Reworking a nanobody against a Mesorhizobium transcriptional regulator

The target is a helix-turn-helix transcriptional regulator from an unclassified Mesorhizobium, or possibly one domain of it. The site lies mostly on helices and partly on loops, and it mixes hydrophobic and charged side chains.

Target sequence: MSIQALSDGGDETDGVLTDREKEVLLWAAAGKTSSETSQIVGLTERTVKWHTMRAREAFGVATTTQAVVEAVRKRLIHP

Starting nanobody: QVQLQESGGGVVGPGGSLRLACAFSGRDASFFNVAWFRQTPGEERDFVAAIRWYGSRTSYGDFVEGRFTITRDNAKNTVNLQMNFLKPEDTADYYCAAIEFSEDEPARIYWGQGTQVTVSS

Here is the predicted structure of the unmutated complex.
């Protein structure tokens, strides 16, 4: 069983987004579609969209663009 | 913090081969997710190939069609792209990009400066 909570190390310092969510938002900020992002990160497009949905939920926003803005404001990513 | 420098570009005939290298300075390349992109003037950067830092899994853009291979060379601290059976439509600037995740810093994409590949008849 793959346990992301123990394998990510230092999750209490990150608090809001997983590394996968950060990566997905970085590629979105670089102008990549969910389909292209899925190829870059080696995930299905459905999984990429799920990660963007999780990021939107974490920030209480409706769009991926808004999630990117929030992640930048919280210093979780640097586009 | 980390700097990337591409090399290996040049001019080659159709069907030829080139090997690109993305050299890392300042940090160990094996801790980065690394990808190659290509760009023609006026276009967005198109995904070519990627290699993940953990498990070294690879992925390729559809247009690659088995012609390119991405690898790590830990001894040289590079990520390389072997390009075989080159076609005129492969003509582009090729860029490497890298992401490292850190608890202490925002995640970001580091880009190299690019290396030109020209496939001419």
């Amino acid at each position: 069983m793959s346990i992301q909570a123990l394998s990510d190390g230092g999750d209490e310092t990150d608090g809001v987004l997983t590394d996968r969510e950060k990566e997905v938002l970085l590629w979105a900020a670089a102008g990549k579609t969910s389909s292209e992002t899925s190829q870059i990160v080696g995930l299905t497009e459905r999984t990429v969209k799920w990660h963007t949905m999780r990021a939107r939920e974490a920030f209480g926003v409706a769009t991926t663009t808004q999630a990117v803005v929030e992640a930048v404001r919280k210093r979780l990513i640097h586009p | 913090q980390v700097q990337l420098q591409e090399s290996g570009g040049g001019v080659v005939g159709p069907g030829g081969s080139l090997r690109l290298a993305c050299a890392f300075s300042g940090r160990d390349a094996s801790f980065f997710n690394v990808a190659w992109f290509r760009q023609t003037p006026g276009e967005e950067r198109d995904f070519v190939a990627a290699i993940r830092w953990y498990g070294s899994r690879t992925s390729y853009g559809d247009f690659v069609e088995g012609r390119f291979t991405i690898t790590r060379d830990n001894a040289k601290n590079t990520v390389n792209l072997q390009m075989n059976f080159l076609k005129p439509e492969d003509t582009a600037d090729y860029y490497c990009a890298a992401i490292e995740f850190s608890e202490d810093e925002p995640a970001r994409i580091y880009w190299g400066q690019g290396t030109q590949v020209t496939v001419s008849s």

All structures and binding changes here come from computer prediction rather than measurement. Numbering is sequential along each chain, not by an antibody scheme, and substitutions are always in the binder.

At the start, the binder's framework residues Phe37, Phe47 and Trp111 together cover target Trp27, Lys32, Gln39 and Ile40. Its first two binding loops, CDR1 and CDR2, make polar contacts with target Glu23, while CDR3 lies against the same helix and reaches the target's C-terminal tail.

The first mutant, R108E, reverses the charge of a CDR3 arginine that rests against target His78. Its predicted grip on the target is far looser than before. No reliable pose emerges, so a preference for positive charge here is only an inference.

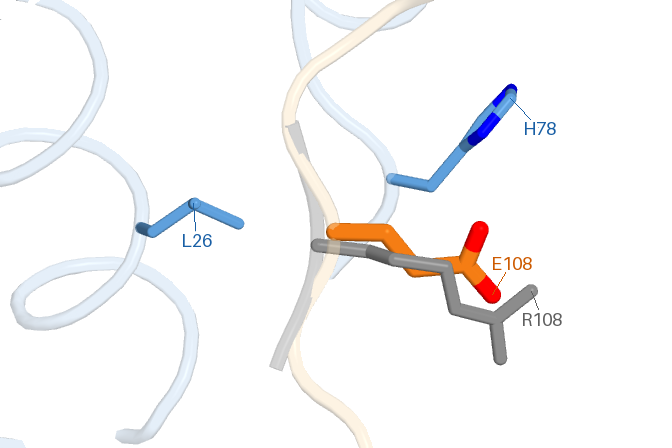
R108E is shown with target Leu26 and His78, with the old side chain gray, the new one orange and target residues blue. Only one of the repeated predictions is pictured each time, with dashes for its possible hydrogen bonds; the text goes by what most predictions agree on, which may be fewer bonds.

N33D/R108N alters the same arginine along with CDR1's Asn33, which hydrogen-bonds to target Glu23. This mutant is predicted to perform far worse than the running best. Its placement is uncertain, but an aspartate facing a glutamate may be repelled, and losing the arginine may add to the cost.

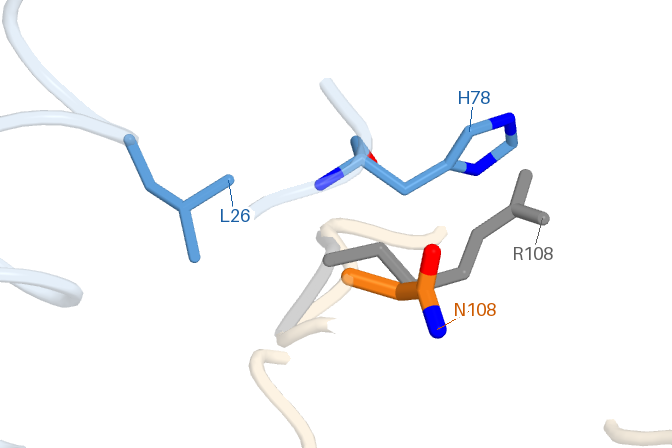
R108N is shown with target Leu26 and His78.

I99L/P106N changes two CDR3 residues: Ile99 touches target Glu23, Leu26 and Trp27, and Pro106 meets target Arg75, Ile77 and His78. Carrying both, the binder is expected to attach less firmly. The new contacts are unclear. Proline's rigidity or isoleucine's branching could help shape the loop.

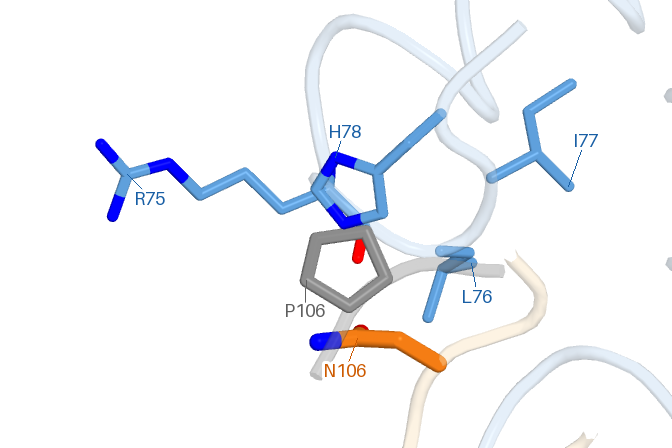
P106N is shown with target Arg75, Leu76, Ile77 and His78.

S59V/F101L replaces CDR2's Ser59, which hydrogen-bonds to the backbone of target Gln39, and CDR3's Phe101, which lies on target Asp19 and Glu23. The pair would seem to leave predicted affinity much lower. With two changes and no dependable pose, neither can be singled out.

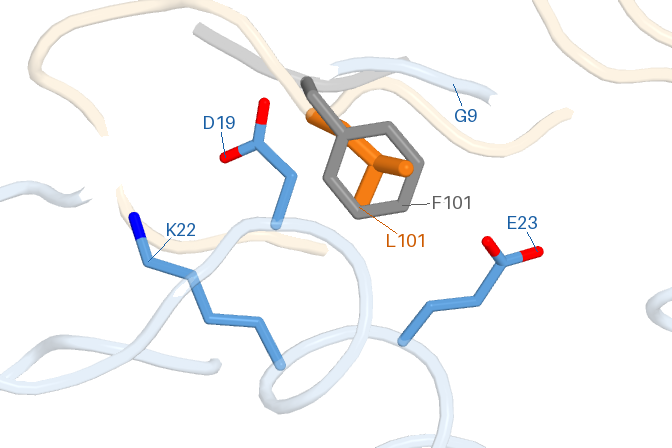
F101L is shown with target Asp19, Lys22 and Glu23.

F101A/S102L removes that phenylalanine's ring and enlarges the neighbouring serine, which only grazes target Lys22. As long as both are included, the binder is expected to underperform the running best badly. The geometry is unresolved, though alanine may be too small to cover the target helix.

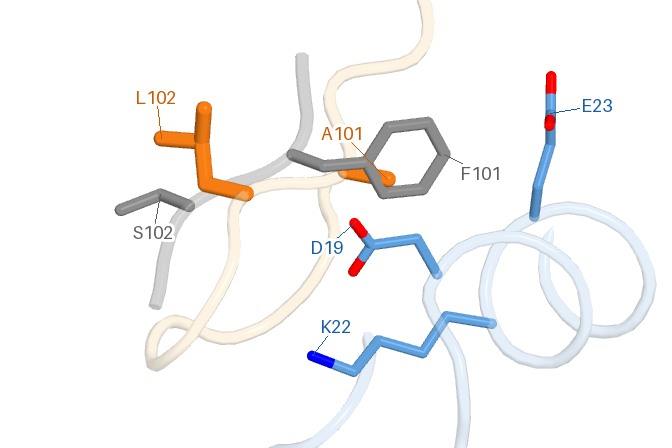
F101A/S102L is shown with target Asp19, Lys22 and Glu23.

R52K/S59E changes binder Ser59 again, along with CDR2's Arg52, which forms a salt bridge with target Glu23 near the like-charged target Arg20. The modelled binder is left much less able to bind, and has no clear pose. Lysine keeps the charge but may lack arginine's reach, although the new glutamate could equally be responsible.

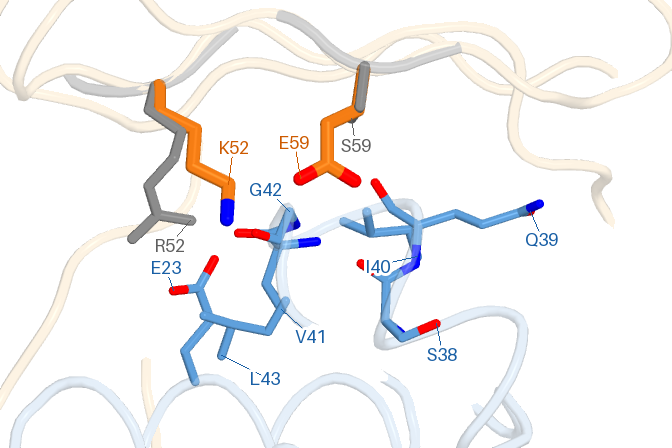
R52K/S59E is overlaid on the earlier pose, with target Glu23 and Ser38 through Leu43.

A107G/R108D alters the CDR3 stretch beside the target's tail. Binder Ala107 touches target Lys22 and makes backbone hydrogen bonds with target Leu76 and His78, while binder Arg108 leans on that histidine. The computed grip is far looser, with no trustworthy contacts to inspect. Glycine may slacken the paired backbone, and aspartate again reverses the charge.

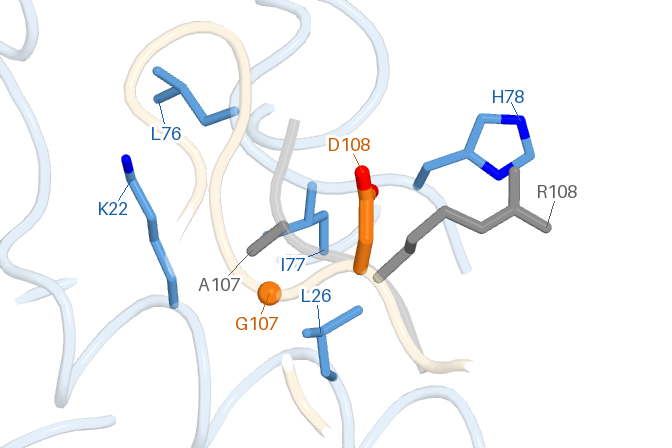
A107G/R108D is overlaid on the earlier pose, with target Lys22, Leu76 and His78.

F101I/P106S swaps the ring lying on target Asp19 and Glu23 and the proline against the tail. In the prediction, it performs worse than the running best, which is still the starting design. No pose is convincing, but this second loss involving binder Pro106 fits a role in stiffening CDR3.

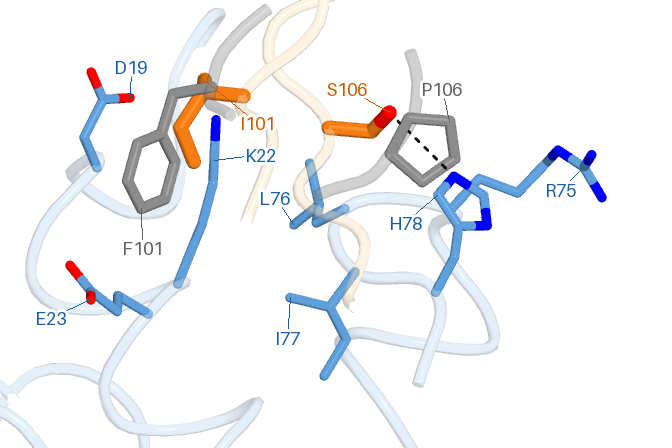
F101I/P106S is shown with target Asp19, Glu23 and Arg75 through His78.

E103S shortens a CDR3 glutamate that just brushes target Thr13. Carrying it, the binder is predicted to attach more firmly, and this mutant becomes the running best. The serine makes no lasting target contact, so contacts do not explain the gain. Removing a negative charge may ease repulsion from target Asp8, Asp11 and Glu12.

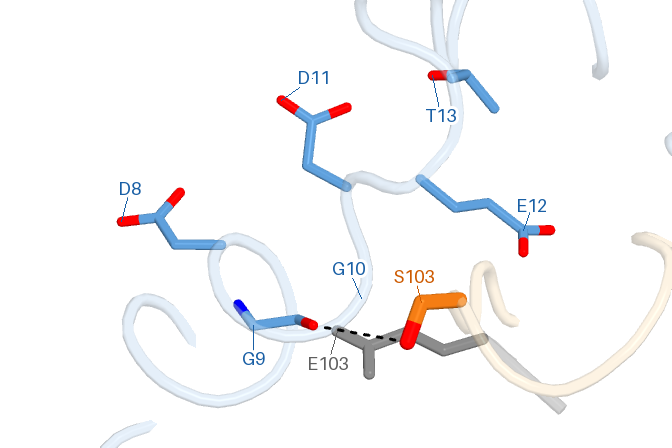
E103S is shown with target Asp8 through Thr13.

With E103S carried forward, F101R puts a positive charge where the ring meets target Asp19 and Glu23. It would seem to leave computed affinity far lower. No settled pose supports the salt bridges one might expect, which suggests that nonpolar packing matters more here than charge pairing.

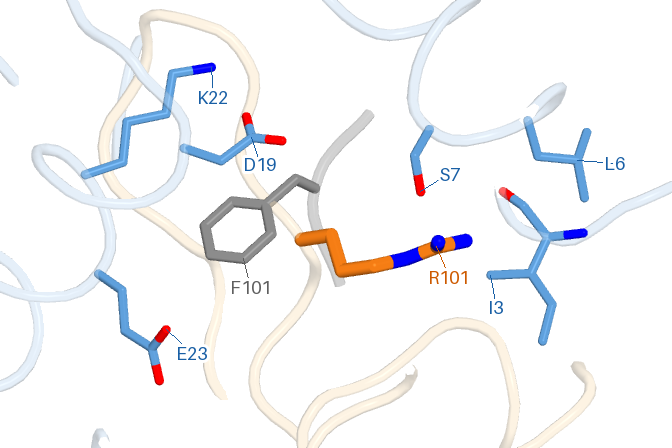
F101R is overlaid on the earlier pose, with target Asp19, Lys22 and Glu23.

R52F/S103Y introduces two aromatic rings. Binder Arg52 pairs with target Glu23 and now also touches target Val41, whereas binder Ser103 has no regular partner. With both included, the binder is expected to fall far short of the running best. Its pose is indeterminate, but phenylalanine cannot form the salt bridge, a plausible cost.

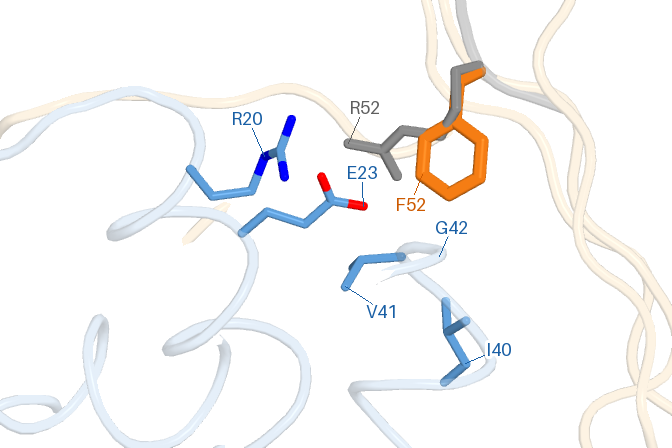
R52F is overlaid on the earlier pose, with target Arg20, Glu23 and Val41.

S30H/S102T changes serines in CDR1 and CDR3, neither of which consistently touches the target in the running best. The pair is predicted to leave the binder far less able to bind. It yields no reliable pose, and the earlier contacts offer no explanation.

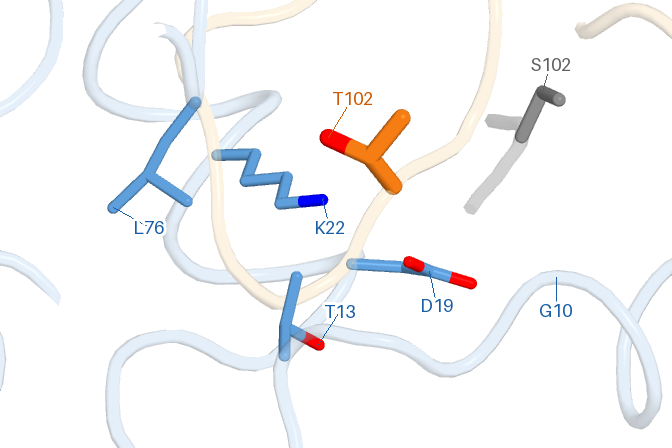
S102T is overlaid on the earlier pose, with target Thr13, Asp19 and Lys22.

S30Y/F101Y places tyrosines at that CDR1 position and at the CDR3 position facing target Asp19 and Glu23. The modelled grip is far looser than before, and the arrangement is uncertain. The added hydroxyl may be hard to bury, or CDR1 may tolerate bulk poorly.

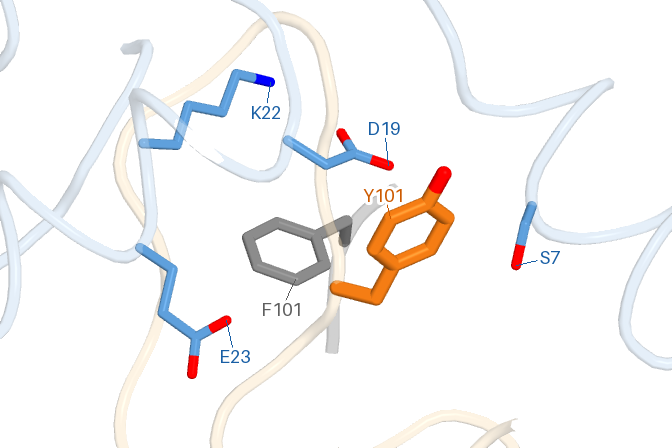
F101Y is overlaid on the earlier pose, with target Asp19, Lys22 and Glu23.

S59H/E105Q replaces the serine bonded to target Gln39 and neutralizes a CDR3 glutamate with no stable target contact. This mutant is computed to perform far worse than the running best. Without a credible pose, the cause stays open.

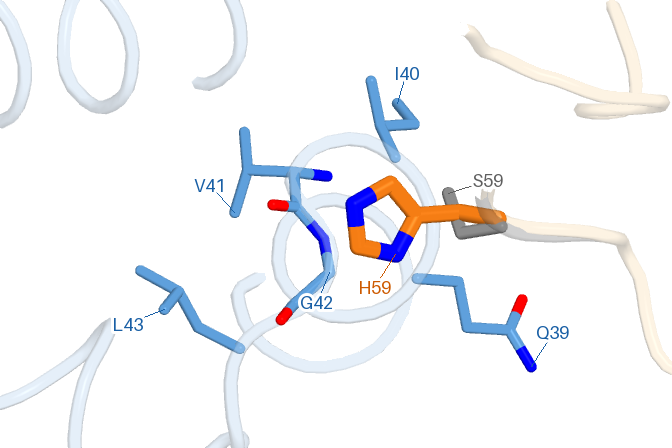
S59H is overlaid on the earlier pose, with target Gln39 through Leu43.

F101L/I109M changes the ring on target Asp19 and Glu23 together with CDR3's Ile109, which sits against target Leu26 and Trp27. Carrying both, the binder is expected to attach more firmly, making this the running best. Binder Leu101 keeps the ring's partners. Binder Met109 keeps the isoleucine's, reaches target Pro79 and gains a backbone hydrogen bond with target His78. Elsewhere, binder Trp53 now touches target Asp8. Closer pairing with the tail may explain the gain, though neither substitution is tested alone. F101L also appeared in a losing pair, so its context evidently matters.

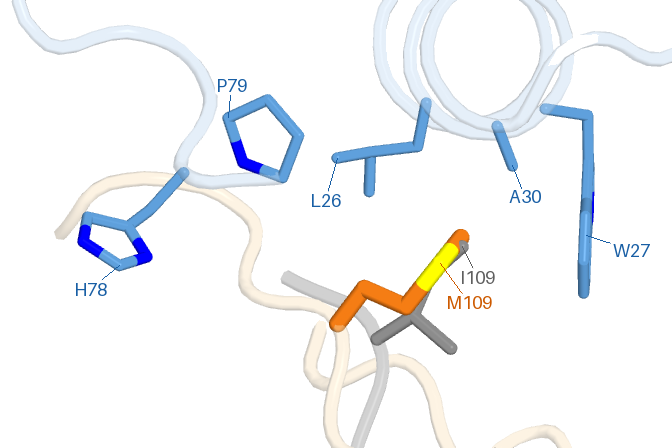
I109M is shown with target Leu26, Trp27, His78 and Pro79.

S59F/M109L exchanges that methionine, along with the serine bonded to the backbone of target Gln39. It would seem to leave predicted affinity higher, and both substitutions are kept. Binder Phe59 lies over target Val41 and Gly42. Binder Leu109 retains target Trp27 and the backbone bond to target His78, but gives up target Leu26 and Pro79. Binder Trp53 loses its new contact, and binder Asp62 loses a hydrogen bond to target Gln39. The ring's broad nonpolar face may outweigh these losses, offering something that valine, glutamate and histidine do not, but the leucine may contribute too.

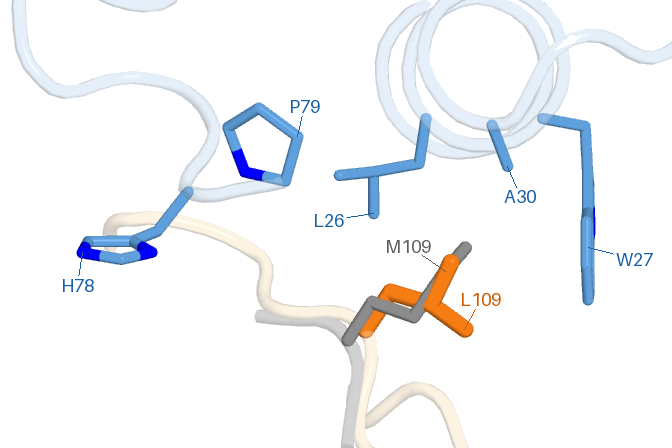
M109L is shown with target Leu26, Trp27, His78 and Pro79.

I99V/R108E trims the isoleucine now resting on target Leu26 and Trp27 and reverses the charge beside target His78. As long as both are included, the binder is predicted to underperform the running best, so neither is kept. Binder Val99 touches target Glu23 and Trp27 but not Leu26, binder Glu108 still meets target His78, and binder Asn33 loses its bond to target Glu23. Thinner hydrophobic packing and the charge reversal could both contribute.

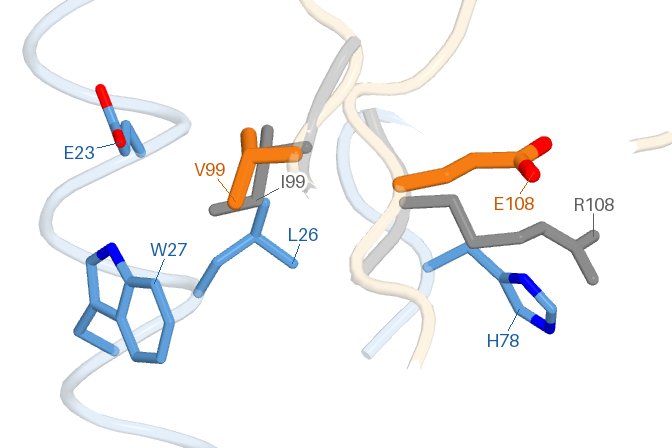
I99V/R108E is shown with target Glu23, Leu26, Trp27 and His78.

The best design overall carries S59F/F101L/E103S/I109L relative to the start. It is predicted to bind far better than the starting nanobody, with moderate confidence in the modelled interface.

Final sequence: QVQLQESGGGVVGPGGSLRLACAFSGRDASFFNVAWFRQTPGEERDFVAAIRWYGSRTFYGDFVEGRFTITRDNAKNTVNLQMNFLKPEDTADYYCAAIELSSDEPARLYWGQGTQVTVSS

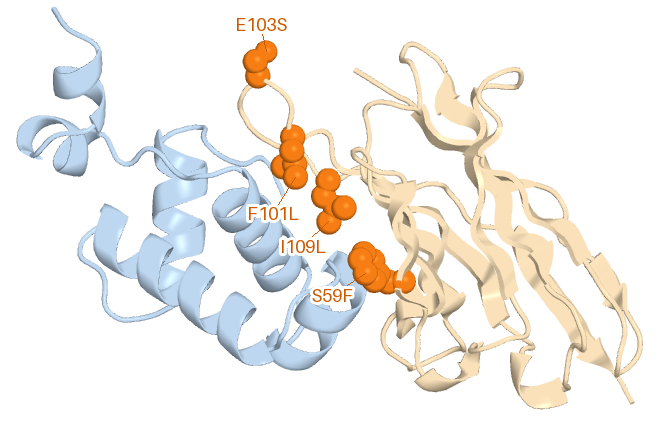
The final complex shows the target in pale blue, the binder in pale orange and the side chains of S59F/F101L/E103S/I109L as orange spheres.

The predictions favor a hydrophobic cover over target Leu26, Trp27 and Ile40, supplied by binder Phe37, Phe47, Ile99, Leu109 and Trp111. Beside it, they favor a hydrogen-bonding asparagine at binder position 33 and an arginine at 52 to meet target Glu23. Along the target's tail, they favor keeping binder Pro106, Ala107 and Arg108, with backbone hydrogen bonds from positions 107 and 109. The best combination also has phenylalanine at binder position 59, a medium nonpolar side chain at 101 and a small neutral one at 103.

The clearest things to avoid in the binder, each tested alone, are glutamate at 108 and arginine at 101. Paired substitutions argue more tentatively against replacing binder Asn33, Arg52, Ile99 or Pro106, or enlarging binder Ser30 or Ser102.